The binder covers a mostly helical surface of a RelE/StbE family addiction module toxin from Rhizobium, where exposed hydrophobic side chains lie among charged and polar ones, with a strand along one edge. All structures here are computed models, and every binding outcome is a prediction drawn from them.

Target sequence: MPSVRLTQHALRDLERMRAFLRSKNAAAAKKASTKIVQTIQMLSSQPDMGRPIEDSQRGLRELIVRFGHDGYVVLYQYIGEEVLIAAIRHGREDGYK

Starting nanobody: EVQLVESGGRLVRTGGSLRLSCAASGDTSNILFMGWFRQAPGKEREVVAEIGSSSGITWHADFVKGRFTISRDNAKNTVYLQMNSLKPEDTAVYYCAALALVIRERNVEHWGQGTQVTVSS

In silico complex, binder last:
Amino acid sequence: MPSVRLTQHALRDLERMRAFLRSKNAAAAKKASTKIVQTIQMLSSQPDMGRPIEDSQRGLRELIVRFGHDGYVVLYQYIGEEVLIAAIRHGREDGYK
Amino acid sequence: EVQLVESGGRLVRTGGSLRLSCAASGDTSNILFMGWFRQAPGKEREVVAEIGSSSGITWHADFVKGRFTISRDNAKNTVYLQMNSLKPEDTAVYYCAALALVIRERNVEHWGQGTQVTVSS
Repeated sequence: MPSVRLTQHALRDLERMRAFLRSKNAAAAKKASTKIVQTIQMLSSQPDMGRPIEDSQRGLRELIVRFGHDGYVVLYQYIGEEVLIAAIRHGREDGYK
Repeated sequence: EVQLVESGGRLVRTGGSLRLSCAASGDTSNILFMGWFRQAPGKEREVVAEIGSSSGITWHADFVKGRFTISRDNAKNTVYLQMNSLKPEDTAVYYCAALALVIRERNVEHWGQGTQVTVSS
């Protein structure tokens, strides 16, 4: 089973999203963060479940996290026995930050 | 597995101070956030304070701002809650919690057993 870990960039994305959600609804912030992390953990057993990204040269994939109306998207790389989470965005964001 | 052990809960007087500790052990390499929650009798569990593993950025609930401070010991896998100016409404079981990715575990939320804090008038 591949290892799964977050880059510093992805961890900052998750922290930013928690801060944003807390300003609106603390309970939603907890639920969304848990759902994102749970979905990321599934990659340890199903590393290919995300869709490959067009023009990706290095095994980049996107994983949709269903939560609320828009959900979230996780950008990750799967090479060998490692899954590396590169970025996380809200479903309505235009690109990764 | 991630294991969380709280300590420091006890009886204190109104206006007193108390420091809670939470030691994390086991597979702690992918802890993303740690925090403190509390549950008073007959109430739902509520978040008190949290700290991010990467940034060290902290968050505190409005009802404890200026009185409670979460911190982390860089040399240990230990998180603290410094509680000052305690009030009777702070009486609760205080739980340490972590959000973490752990190899071979489906559960990403980890909780300690809790430590009782009682504030007398």

Numbering runs sequentially along each chain, not by an antibody scheme. Each mutant is made from and compared with the reference, the best design so far, initially the starting nanobody.

Problem 1. The binder's Glu50, in CDR2, forms salt bridges with target Arg18 and Arg22. What does E50W do?

Solution. Predicted binding is reduced, so Glu50 stays. The mutant cannot be placed reliably on the target. A bulky, neutral ring is probably a poor substitute for a carboxylate beside two arginines.

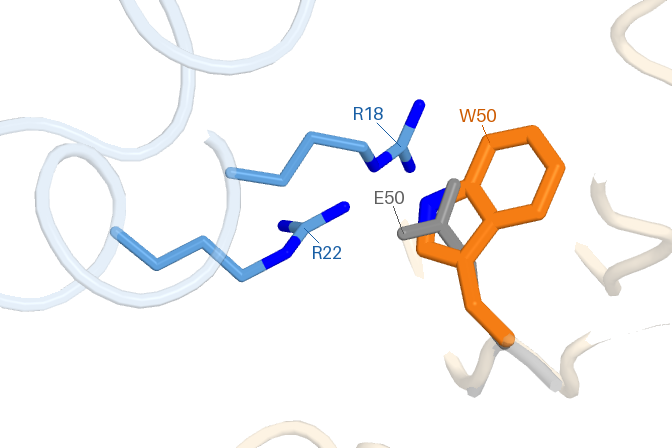
E50W is laid onto the reference pose beside target Arg18 and Arg22, with the old side chain gray, the new one orange and target residues blue. These views use one predicted model apiece and draw its polar contacts as dashes; the discussion ignores those that don't recur across predictions.

Problem 2. Phe33 in CDR1 rests against target Leu14, Glu15 and Arg18. How does F33A fare?

Solution. The mutation is predicted to be harmful and is dropped. The binding geometry becomes uncertain, plausibly because a methyl group cannot cover the helix surface that the ring does.

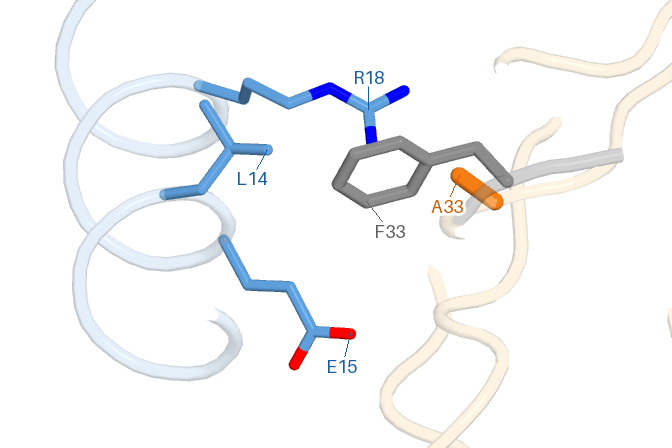
F33A is shown with target Leu14, Glu15 and Arg18.

Problem 3. Val108 in CDR3 contacts target Val37 and Gln38. What follows from V108P?

Solution. Predicted affinity is much higher, and this mutant becomes the reference. Pro108 keeps both contacts and adds target Thr34, while binder Ile103 now meets target Ser44. The proline ring may both fit the helix and stiffen the loop in a suitable shape.

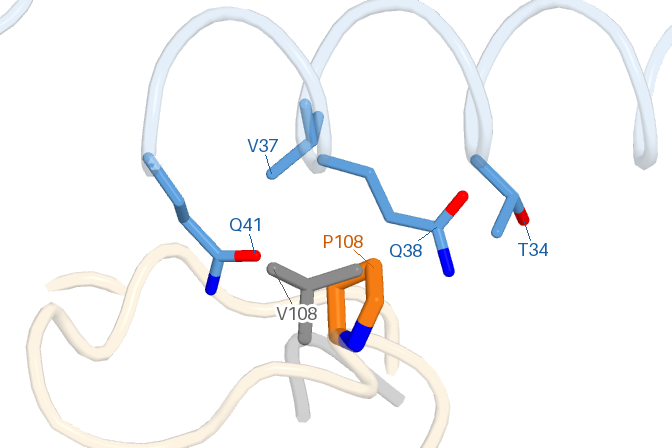
V108P is shown with target Thr34, Val37, Gln38 and Gln41.

Problem 4. Ser55 in CDR2 hydrogen-bonds to target Glu15. What is the effect of S55G?

Solution. Predicted binding is essentially unchanged, and the reference stands. Glycine makes no lasting target contact, which suggests that the hydrogen bond is dispensable in this design.

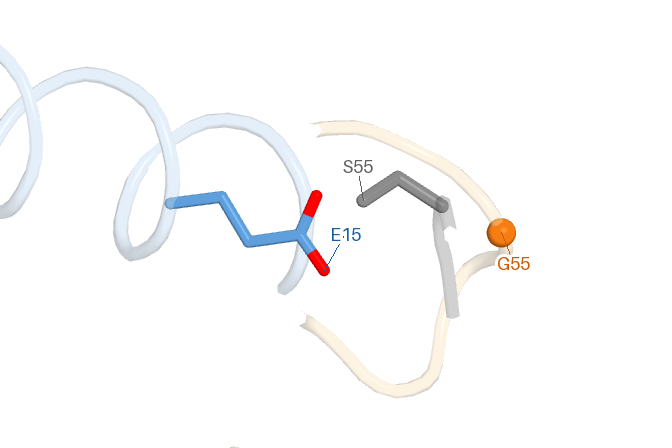
S55G is shown with target Glu15.

Problem 5. Leu101 in CDR3 sits among target Val4, Val37, Ile40 and Gln41. How does L101T compare?

Solution. It is predicted to destabilize the complex greatly, so leucine remains. No dependable binding mode emerges. Threonine is probably too short and polar for this largely hydrophobic site between strand and helix.

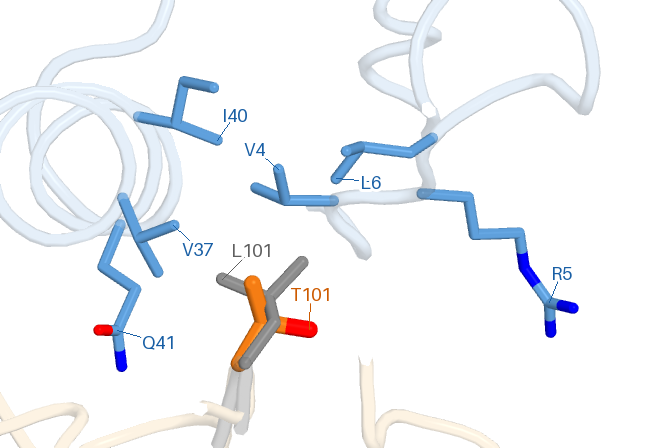
L101T is shown with target Val4, Arg5, Leu6, Val37, Ile40 and Gln41.

Problem 6. Leu99 in CDR3 lies against target Ser33, Thr34 and Val37. What happens with L99D?

Solution. The predicted effect is strongly negative, and the mutation is discarded. The binder's placement is unresolved, but pressing a carboxylate onto this uncharged patch would likely cost both hydration and packing.

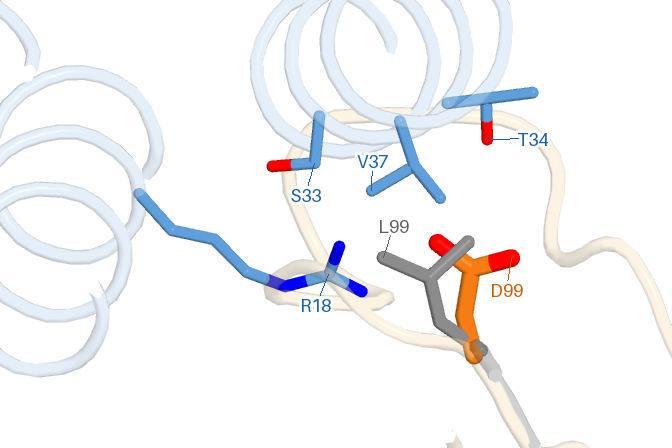
L99D is laid onto the reference pose beside target Arg18, Ser33, Thr34 and Val37.

Problem 7. Binder Leu101 still contacts target Val4, Val37, Ile40 and Gln41. What does L101E do?

Solution. Predicted affinity is far lower, with no reliable arrangement of the complex, and leucine again stays. Glutamate is longer than threonine, so the two results together suggest a need for hydrophobic bulk, which length alone cannot meet.

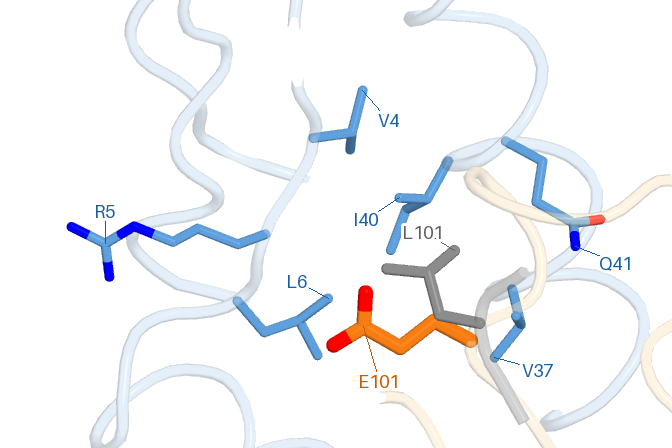
L101E is laid onto the reference pose beside target Val4, Arg5, Leu6, Val37, Ile40 and Gln41.

Problem 8. Arg106 in CDR3 grazes target Gln38 and Gln41. How does R106Q fare?

Solution. The mutation is predicted to be harmless but offers no gain and is not kept. Glutamine brushes the same residues, so the charge at this peripheral position seems to matter little.

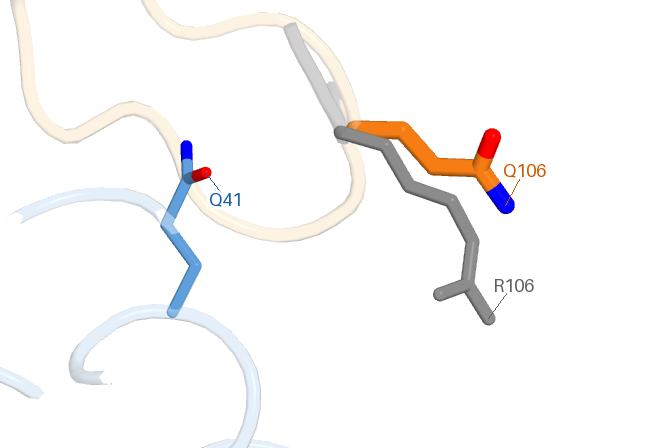
R106Q is shown with target Gln41.

Problem 9. Ile57 in CDR2 has no persistent contact with the target. What follows from I57S?

Solution. Predicted binding is improved, and I57S joins the reference. Ser57 makes no regular contact either, but binder Ser54 gains a backbone hydrogen bond to target Glu15. An indirect adjustment of the loop is possible, though the contacts do not settle the cause.

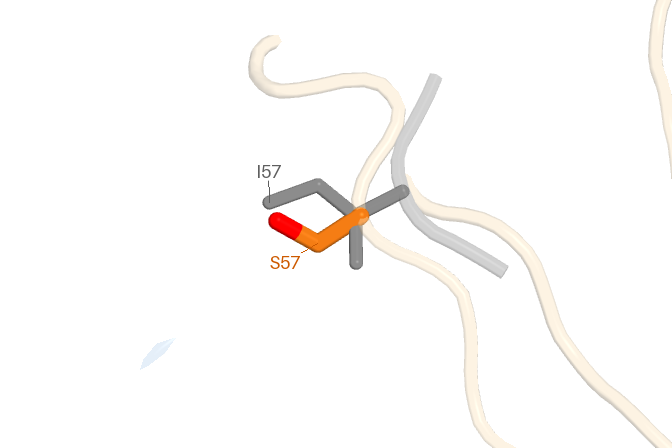
I57S is shown with no target residue close enough to draw.

Problem 10. Gly52 in CDR2 only just reaches target Glu15. What is the effect of G52A?

Solution. It is predicted to stabilize the complex and is carried forward. Ala52 presses against Glu15, while binder Leu32 loses its packing with target Leu11. The added methyl group probably fills a small gap and may restrain the backbone.

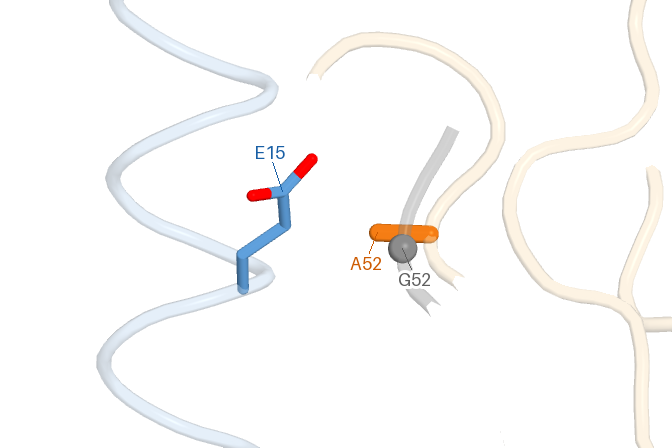
G52A is shown with target Glu15.

Problem 11. With Ala52 and Ser57 in place, binder Ser55 still hydrogen-bonds to target Glu15. What does S55G do in this reference?

Solution. The predicted effect is negative, so serine stays. Glycine gives up the same bond as in its earlier, neutral test, so that loss alone does not explain the difference. Perhaps the altered CDR2 relies more on the bond or tolerates flexibility less well.

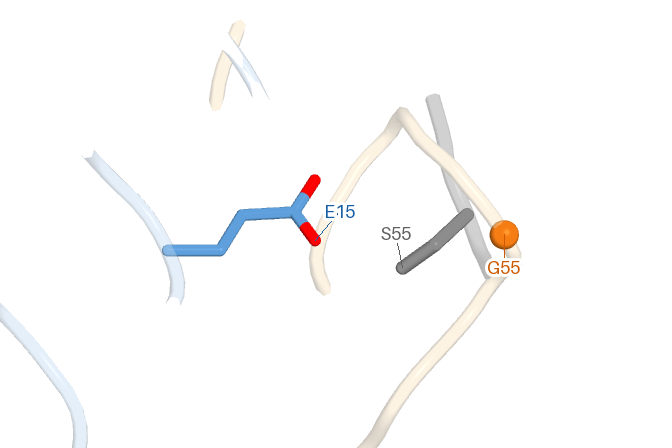
S55G is shown beside target Glu15.

Problem 12. Ser53 in CDR2 does not consistently touch the target. How does S53V compare?

Solution. Predicted affinity is about the same, and the reference is retained. Valine also finds no partner on the target, which likely leaves its extra hydrophobic surface unused.

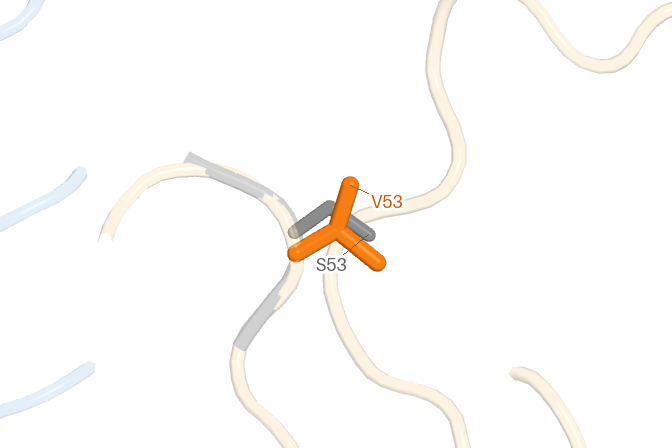
S53V is shown with no target residue near enough to draw.

Problem 13. Trp59 in CDR2 leans on target Arg22. What happens with W59E?

Solution. Predicted binding is about unchanged, and Trp59 is kept. Glu59 maintains the packing and adds a salt bridge to Arg22, while binder Leu32 gains contact with target Val37. Charge pairing may roughly compensate for losing the aromatic ring.

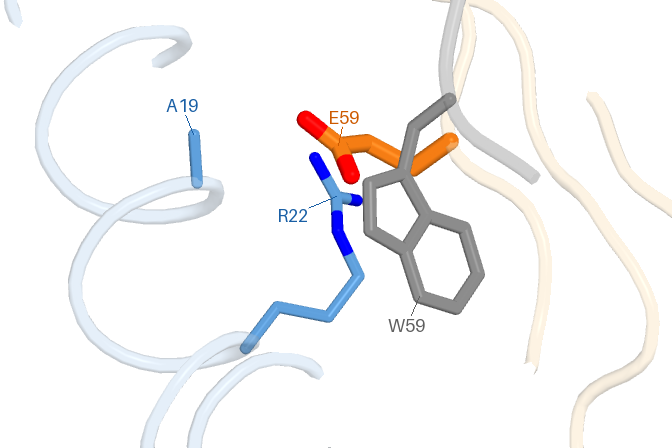
W59E is shown with target Ala19 and Arg22.

Problem 14. Pro108 in CDR3 fits against target Thr34, Val37 and Gln38. What does P108D do?

Solution. Predicted binding is sharply reduced, so proline remains. The model yields no trustworthy placement. Aspartate lacks the nonpolar surface that valine and proline share, as well as proline's rigidity, and either loss could contribute.

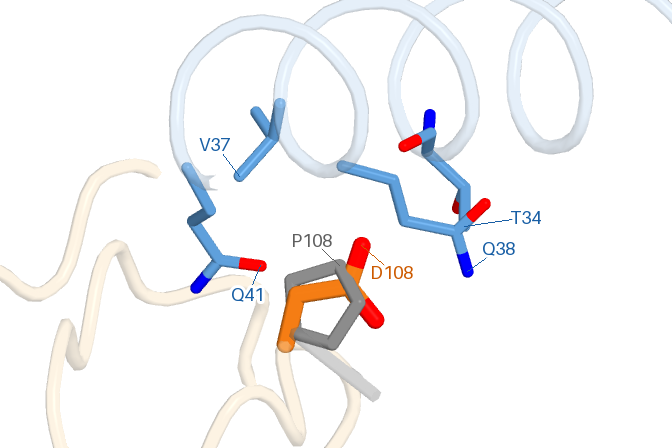
P108D is shown with target Thr34, Val37, Gln38 and Gln41.

Problem 15. Ile103 in CDR3 contacts target Val4 and Ser44. How does I103N fare?

Solution. Predicted affinity is lower, and the mutation is dropped. Asn103 trades that packing for a hydrogen bond to the backbone of target Val4, and binder Leu32 gains contact with target Val37. The new bond apparently does not repay the lost hydrophobic contact.

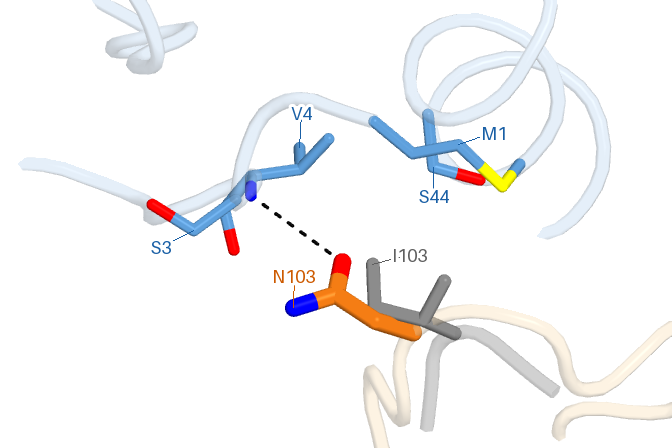
I103N is shown with target Met1, Ser3, Val4 and Ser44.

Problem 16. Leu32 in CDR1 lightly brushes target Leu11, Leu14 and Val37. What follows from L32F?

Solution. The predicted effect is neutral, so Leu32 stays. Phe32 packs against all three and target Leu6, and binder Ser54 gains a hydrogen bond to target Arg12. However, binder Ile103 loses target Val4 and Ser44, so gains in one region may be offset in another.

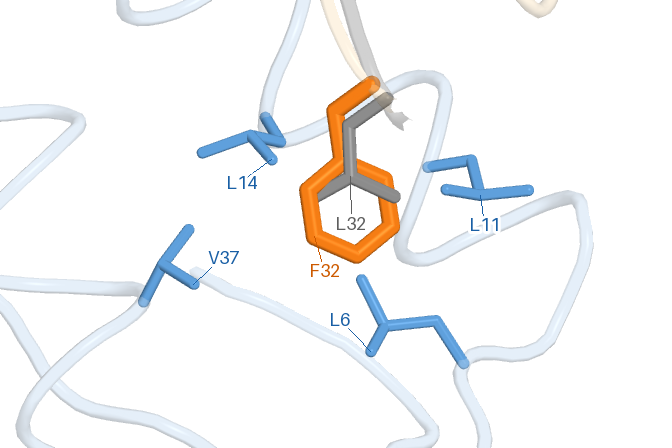
L32F is shown with target Leu6, Leu11, Leu14 and Val37.

The best design of the series is G52A/I57S/V108P, with predicted binding greatly improved over the start.

Its sequence is: EVQLVESGGRLVRTGGSLRLSCAASGDTSNILFMGWFRQAPGKEREVVAEIASSSGSTWHADFVKGRFTISRDNAKNTVYLQMNSLKPEDTAVYYCAALALVIRERNPEHWGQGTQVTVSS

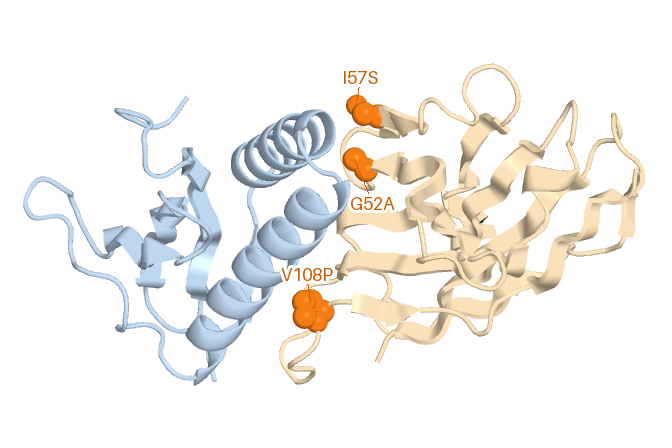
The final complex has the target in pale blue and the binder in pale orange, with the G52A/I57S/V108P side chains as orange spheres.

The predictions favor a binder whose CDR3 covers target Val37 and the neighboring strand with nonpolar side chains: leucines at 99 and 101, isoleucine at 103 and proline at 108. Against the target helix bearing Glu15, Arg18 and Arg22, they favor an aromatic ring at binder position 33, a carboxylate at 50, a small alanine at 52 and a hydrogen-bonding serine at 55, with serine at 57 just outside the interface. Untested contacts complete the modelled site, including backbone hydrogen bonds from CDR3 to target Gln41 and a salt bridge from binder Glu109 to target Lys30.

Binder positions 32, 53, 59 and 106 each tolerate the one alternative tried. The changes to avoid, by these predictions, are above all acidic residues at 99, 101 or 108 and threonine at 101, followed by asparagine at 103, alanine at 33, tryptophan at 50 and, once Ala52 and Ser57 are present, glycine at 55.